User: What surface does this nanobody cover on its target, the HTH-type transcriptional activator TipA from Actinomycetes?

Target sequence: MENKPMRIGQVAERTELSIKTIRHYDDVGLVTPSERSGGGFRLYTESDVERLLVIRRMKPLGFTLDEMKQLLESLSILADDAADPLSRTTATEFISACHTRAEDSCNHLRKQLAYAEELTAVLAAPISAEFPAQLRP

Starting nanobody: QVQLVEYGGGSVQAGGYLRLSCVASGSTFLLGAMGWYRQAPGKERELVASISLYGYTDYADSVKGRFTISRDNAKNTVYLQMNSLKPEDTAVYYCAARRLFRESQAYWGQGTQVTVSS

Here is the predicted structure of the unmutated complex.
Amino acid sequence: MENKPMRIGQVAERTELSIKTIRHYDDVGLVTPSERSGGGFRLYTESDVERLLVIRRMKPLGFTLDEMKQLLESLSILADDAADPLSRTTATEFISACHTRAEDSCNHLRKQLAYAEELTAVLAAPISAEFPAQLRP
Amino acid sequence: QVQLVEYGGGSVQAGGYLRLSCVASGSTFLLGAMGWYRQAPGKERELVASISLYGYTDYADSVKGRFTISRDNAKNTVYLQMNSLKPEDTAVYYCAARRLFRESQAYWGQGTQVTVSS
């Protein structure tokens, strides 16, 4: 696998997050870059981008900063073969609760999308008809 | 532990195609990036293609436009469609994977032989 460090501009491009948002997530400890260059520039790994992409999907579903932090921690615990059984159980329960909330939020967003599509169809109706054909040969 | 098993290797004439698959199995956990490496006799192992969890792909220059990597996260499976095969593509192809959020843990398959005849 490639594990090339990325500067914040490349990360913004990969994640569709603004540089300001990515920097904010570092400042609040949600996603901290794995390395710093000799000049102090933030250097992100593919794993850091993976964390940001999880966050990018959680925020539209209404998760808070603390809930996003806890989900990232829970996923990290389940990725760790050495995690103790109580930590795994706690992580699994939290992820299950997040899944239920995510499903509910997705259902709400589907309804909002359906309403938006109804309006879009109304606005595409032929009331925007063109000029009469005498303007053509 | 995670085991990676490659399928789909074999012999084919130049200009032909093969589709490799790699199935991850073991204890339930999240995999991150997956990919394919190859090693020809007398050469170092080289990256052929990789795919991130959310579908970001990277390819070696020698295979761009001919090979396509894809993945099915529900099946923990990664695929390599190899088109317009050349004798230079002859190698042992290895599947590789990392755990989600873990940089230092890589898993390797045993490899599958791909042979392309003139």

Reply: It covers a mostly helical surface, formed by the target's stretches from Thr45 to Arg57 and from Leu72 to Asp81, along with Met1 and Arg14. Numbering is sequential along each chain and follows no antibody scheme. The structures and outcomes discussed here all come from computation, so they are plausible but have not been checked by measurement.

User: What does Ala33Arg do in the binder's CDR1?

Reply: Ala33 rests against the target's Met1. With arginine, predicted binding is stronger, and the change is kept. Arg33 still touches Met1, but it lies near the target's Arg14, another positive charge, and CDR3 loses some contacts. These contacts do not explain the gain.

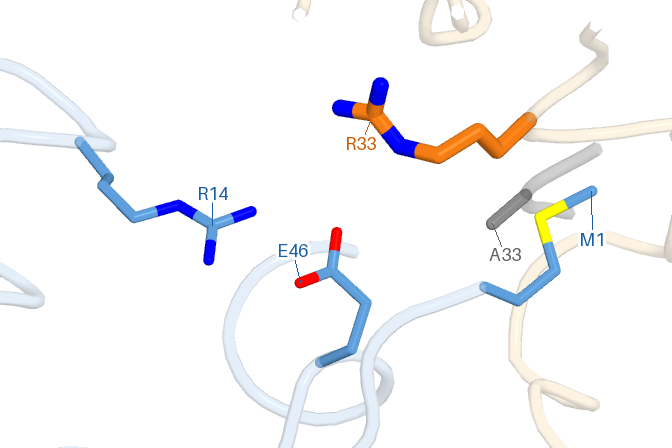
Ala33Arg near the target's Met1, Arg14 and Glu46, with the old side chain gray, the new one orange and target residues blue. Only one of the repeated predictions is pictured each time, with dashes for its possible hydrogen bonds; the text counts only contacts that most of the models share.

User: And Phe29Tyr, in the same loop?

Reply: Phe29 lies against the target's Leu78. This variant is predicted to bind better and becomes the best design so far. Tyr29 keeps the Leu78 contact, while in CDR3 Arg102 settles against the target's Asp80 and Glu103 gains a hydrogen bond to the backbone of its Glu46. The added hydroxyl has no evident partner, so the benefit may be indirect.

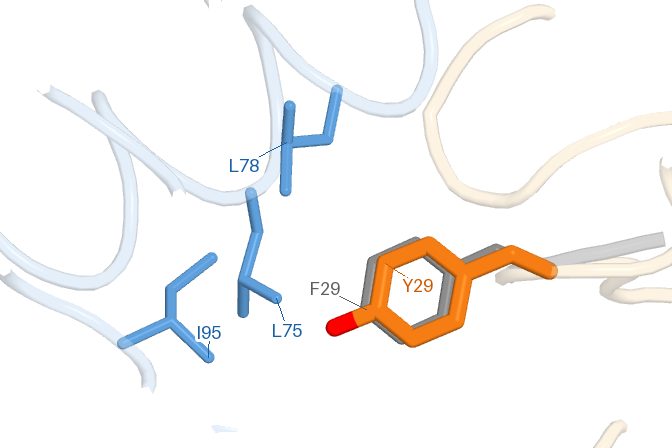
Phe29Tyr beside the target's Leu75, Leu78 and Ile95.

User: What about Phe101His in CDR3?

Reply: Phe101 sits among the target's Glu50, Arg51, Val54, Leu75 and Ser76, and its backbone hydrogen-bonds to Ser47 and Glu50. Histidine is predicted to weaken binding greatly, so phenylalanine stays. The variant cannot be placed reliably on the target. A smaller, more polar ring probably suits this partly hydrophobic pocket poorly.

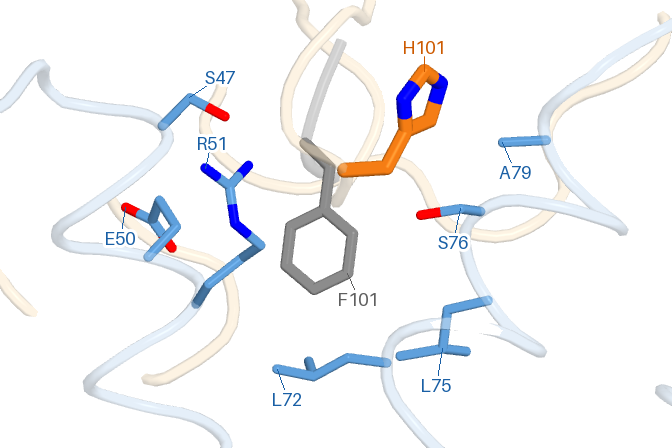
Phe101His among the target's Glu50, Arg51, Leu75 and Ser76.

User: How does Phe101Lys fare?

Reply: It replaces the same ring, lodged between the target's helices. Predicted binding is much weaker, and the change is dropped. No dependable binding arrangement emerges. Lysine has a long hydrocarbon stem, but it would probably bury a positive charge close to the target's Arg51.

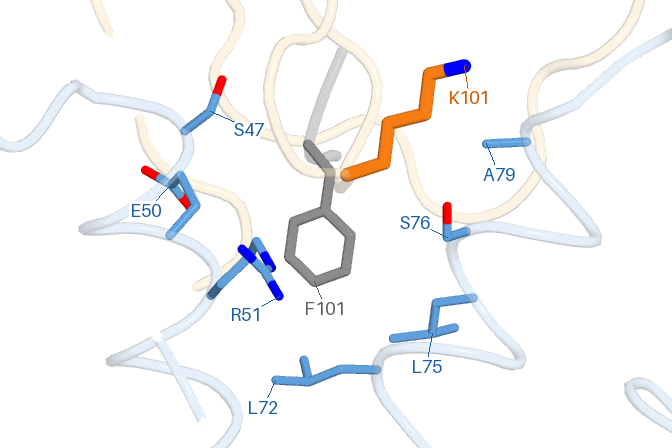
Phe101Lys with the target's Glu50, Arg51, Leu72 and Leu75.

User: And Phe101Pro?

Reply: Here it is worth recalling that Phe101 engages the target through its backbone as well as its ring. Proline is predicted to destabilize the complex severely and is not kept. The binder's position becomes uncertain. Proline lacks a backbone NH, restricts the loop's shape and cannot reach as far as a phenyl ring, any of which could contribute.

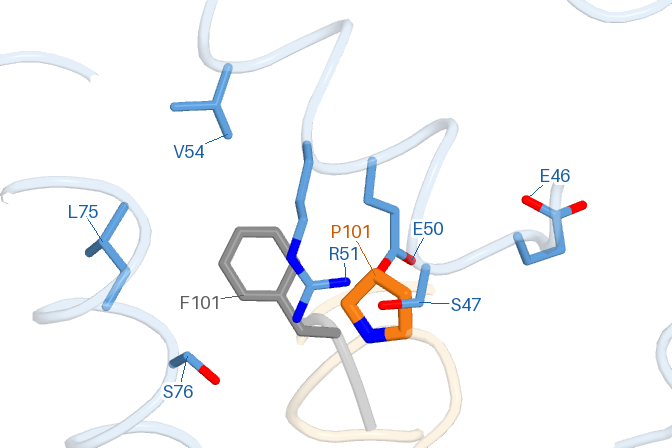
Phe101Pro, overlaid on the earlier design's pose, near the target's Ser47, Glu50, Arg51 and Val54.

User: What happens with Tyr54Phe and Arg102His together?

Reply: Tyr54 in CDR2 contacts the target's Leu53 and Arg57. Arg102 in CDR3 lies against the target's Ala79 and Asp80, forming a salt bridge with the latter. The predicted effect is positive, and both changes join Arg33 and Tyr29 in the best design so far.

Phe54 keeps its neighbors and adds the target's Val54. His102 gives up the salt bridge, stays against Ala79 and Asp80, and hydrogen-bonds to the side chain and backbone of the target's Ser76. The binder's Gln105 also gains hydrogen bonds to Asp80 and the backbone of Asp81. A less polar ring may suit the Leu53 and Val54 patch, and a compact histidine may fit well beside Ser76, but the two contributions cannot be separated.

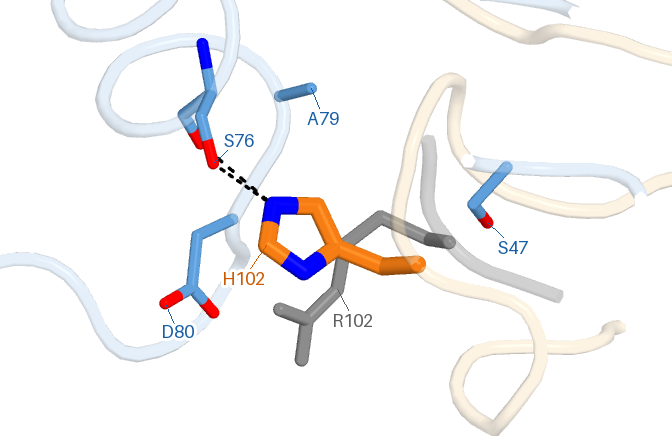
Arg102His beside the target's Ser76, Ala79 and Asp80.

User: What about Tyr29Phe with Ser50Arg?

Reply: Tyr29 touches the target's Leu78, while the binder's Ser50, in CDR2, has no lasting contact with the target. The pair is predicted to bind worse, so neither change is carried forward. Phe29 no longer holds onto Leu78, and Arg50 only grazes the target's Glu2. The binder's Tyr37 and Arg98 also lose contact with Met1, and Arg99 with Ala79. That looser packing may account for the result, though either change could be responsible.

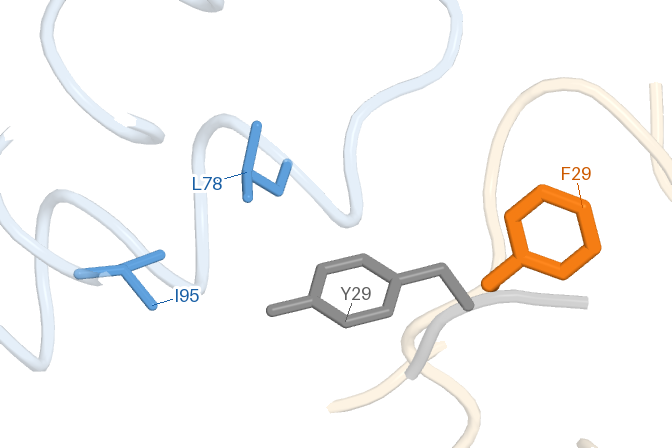
Tyr29Phe next to the target's Leu78 and Ile95.

User: And Gly32Val with Arg99Lys?

Reply: Gly32 in CDR1 makes no consistent target contact. Arg99 in CDR3 leans on the target's Ala79 and forms a salt bridge with Asp81. Together the changes are predicted to weaken binding greatly, and they are set aside. Lys99 keeps the salt bridge and hydrogen-bonds to the Ala79 backbone, while Val32 meets the target's Glu50. Despite some new contacts elsewhere, the binder's Leu30 leaves Leu78, and Phe101 loses its backbone hydrogen bonds. This suggests that the loops no longer seat as well.

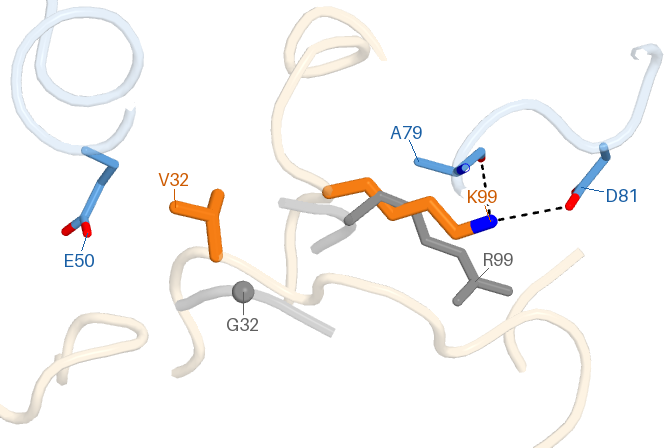
Arg99Lys and Gly32Val with the target's Glu50, Ala79 and Asp81.

User: What does Glu103Tyr do?

Reply: Glu103 in CDR3 hydrogen-bonds to the side chains of the target's Thr45 and Ser47 and to the backbone of Glu46 and Ser47. The predicted effect is strongly negative, so glutamate remains. The variant has no well-defined position on the target. A carboxylate is well suited to the start of a helix, where backbone NH groups are exposed, and a bulky neutral ring probably cannot reproduce that network.

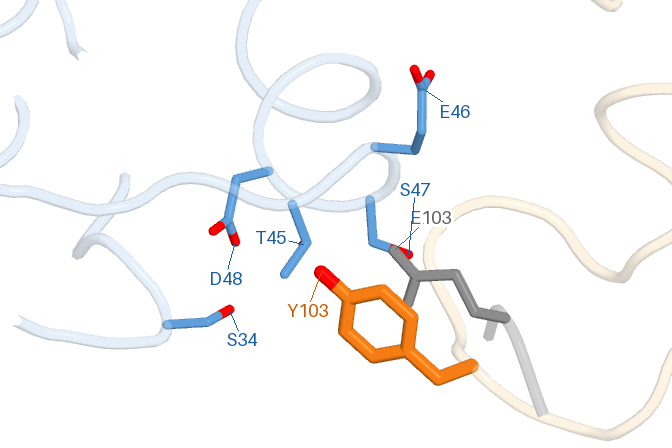
Glu103Tyr, overlaid on the earlier design's pose, near the target's Thr45, Glu46 and Ser47.

User: What about Arg99Lys alone?

Reply: The arginine again starts out against the target's Ala79 and paired with Asp81. Predicted binding is essentially unchanged, and the best design so far keeps Arg99. Lys99 loses the Ala79 contact but preserves the salt bridge, and the binder's Gln1 and Ser27 pick up hydrogen bonds to Asp81. Either positive side chain seems to serve here.

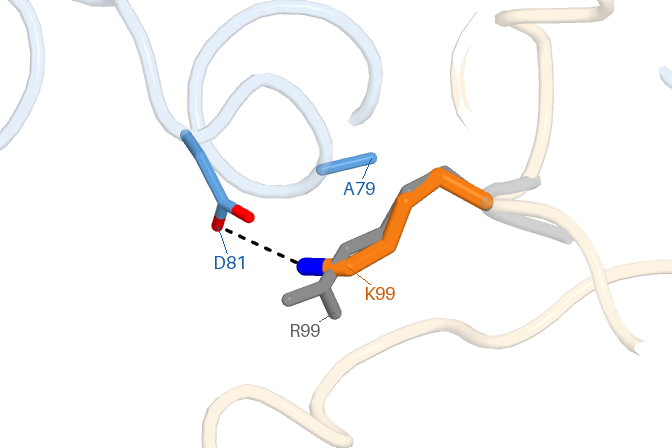
Arg99Lys beside the target's Ala79 and Asp81.

User: And Gly32Val alone?

Reply: Gly32 has no side chain and no regular partner on the target. With valine, the design is predicted to bind far worse, so glycine stays. Val32 presses against the target's Glu50, and the binder's Arg33 gains a salt bridge to that residue. However, Leu30 loses the target's Leu78 and Ala79, and Arg99 loses its salt bridge to Asp81. The extra bulk, or the loss of glycine's backbone freedom, probably displaces the loops. This change is enough to account for the result of the earlier pair.

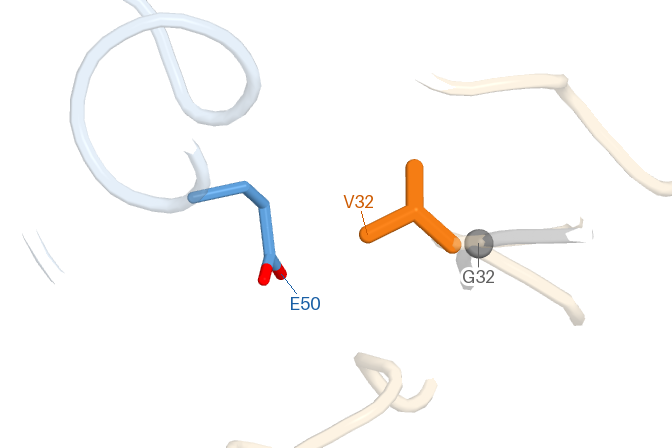
Gly32Val next to the target's Glu50.

User: How does Phe101Leu compare?

Reply: In the best design so far, Phe101 touches the target's Glu50, Arg51, Val54, Leu72, Leu75 and Ser76. Predicted binding is weaker with leucine, which is not adopted, though the loss is smaller than with histidine, lysine or proline. Leu101 keeps the backbone hydrogen bonds and much of the packing but misses Val54 and Leu72. It appears to offer suitable chemistry with too little reach.

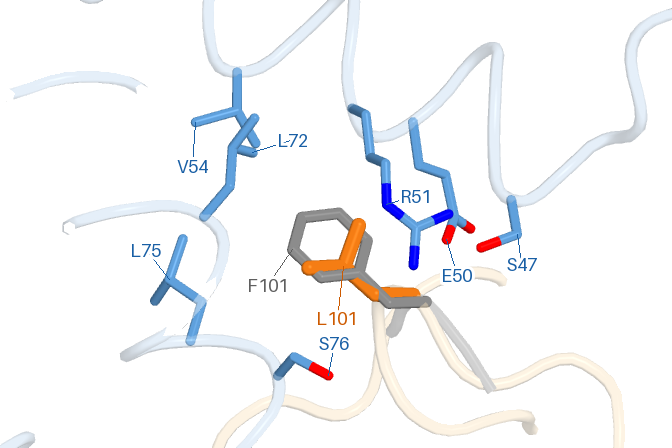
Phe101Leu among the target's Val54, Leu72, Leu75 and Ser76.

User: What about Arg98Lys with Leu100Phe, both in CDR3?

Reply: Arg98 touches the target's Met1 and forms a salt bridge with Glu50, against which Leu100 also rests. The pair is predicted to destabilize the complex and is dropped. Lys98 keeps the salt bridge but loses Met1, and Phe100 adds a contact with the target's Val54. Meanwhile, the binder's His102 loses its hydrogen bonds to Ser76, and Leu30 comes away from Leu78. The larger ring may nudge its neighbors out of place, but this variant does not isolate it.

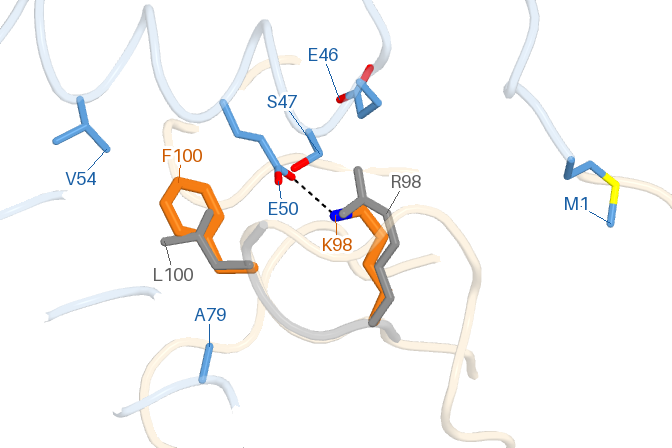
Arg98Lys and Leu100Phe with the target's Met1, Glu50 and Val54.

User: And Phe101Asp?

Reply: This replaces the ring that reaches the target's Val54, Leu72 and Leu75 with a short acid. The predicted effect is large and negative, so Phe101 is retained. The binder shifts on the target, leaving Asp101 with just a backbone hydrogen bond to Arg51 and a contact with Ser76. The binder's Arg33 and Leu53 now engage Glu50, but Leu30 and Arg99 lose contacts around the target's Leu78 to Asp81. A carboxylate is probably too costly to bury in this pocket.

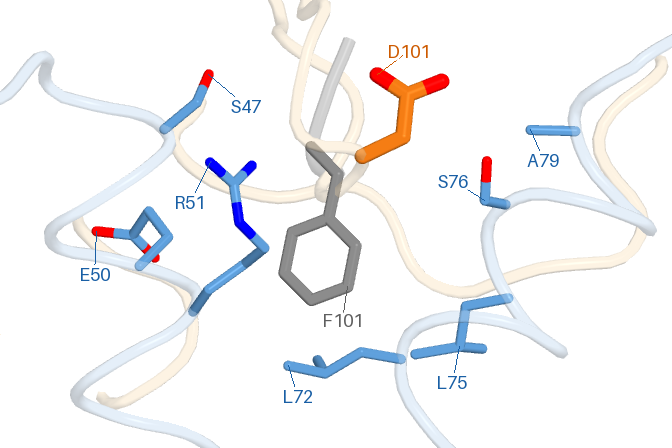
Phe101Asp near the target's Glu50, Arg51, Leu75 and Ser76.

User: What does Tyr56Phe do in CDR2?

Reply: Tyr56 lies on the target's Leu53 and hydrogen-bonds to Arg57. The variant is predicted to bind about equally well, and tyrosine stays. Phe56 loses the hydrogen bond, keeps Leu53 and touches the target's Arg14, while the binder's Arg98 gains a salt bridge to Glu46. The hydroxyl seems dispensable, or small rearrangements make up for it.

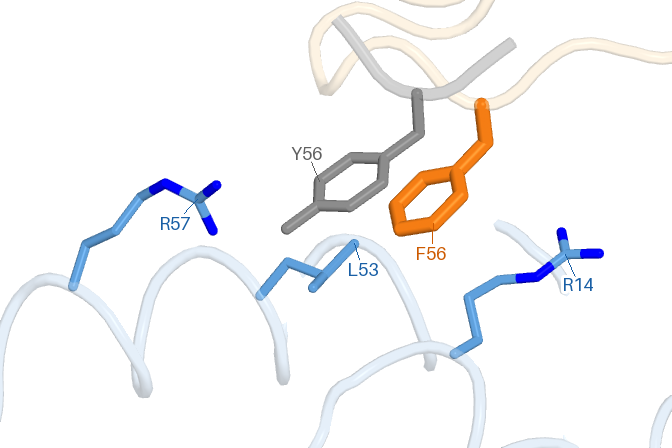
Tyr56Phe beside the target's Arg14, Leu53 and Arg57.

User: And Arg98Tyr?

Reply: Arg98 contacts the target's Met1 and pairs with Glu50. The predicted effect is roughly neutral, and the change is not taken up. Tyr98 makes no persistent contact with the target, which suggests that the salt bridge adds little overall, perhaps because pairing the charges barely repays the cost of removing their water.

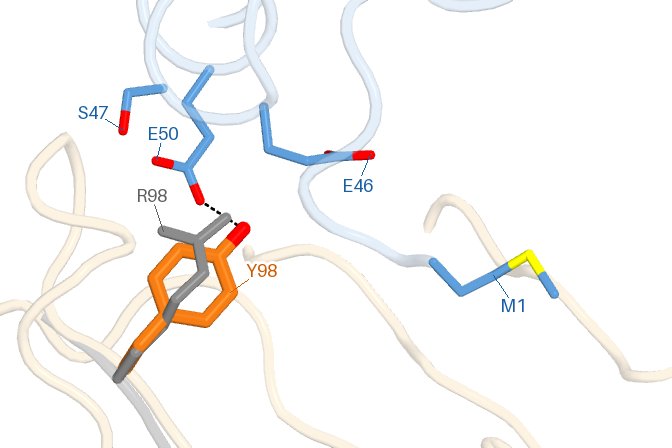
Arg98Tyr near the target's Met1, Glu46, Ser47 and Glu50.

User: Which design is best overall?

Reply: It carries Phe29Tyr, Ala33Arg, Tyr54Phe and Arg102His. It is predicted to bind far better than the starting nanobody, and its interface is modelled with confidence.

Final sequence: QVQLVEYGGGSVQAGGYLRLSCVASGSTYLLGRMGWYRQAPGKERELVASISLFGYTDYADSVKGRFTISRDNAKNTVYLQMNSLKPEDTAVYYCAARRLFHESQAYWGQGTQVTVSS

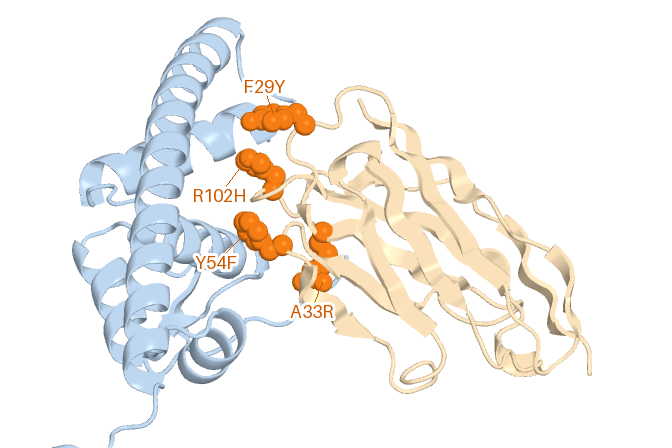
The whole final complex, with the target pale blue, the binder pale orange and the side chains that differ from the start as orange spheres.

User: So what does this target want from a binder?

Reply: The predictions favor an interface anchored by CDR3. Binder position 101 calls for a large hydrophobic ring between the target's helices: leucine falls short, and histidine, lysine, aspartate and proline are predicted to bind far worse. At 103, glutamate is favored for its hydrogen bonds to the target's Thr45 through Ser47. In CDR1, glycine is strongly preferred to valine at 32, even though it makes no contact itself.

Around that core, the predictions favor the binder's Tyr29 against Leu78, Arg33 for reasons the contacts leave unclear, and Phe54 and His102 as a pair. There is more latitude at binder positions 56, 98 and 99, which tolerate phenylalanine, tyrosine and lysine respectively. The predictions argue against Tyr29Phe with Ser50Arg and against Arg98Lys with Leu100Phe. More broadly, they caution against added bulk that gains a local contact while loosening the loops along the target's Ser76 to Asp81.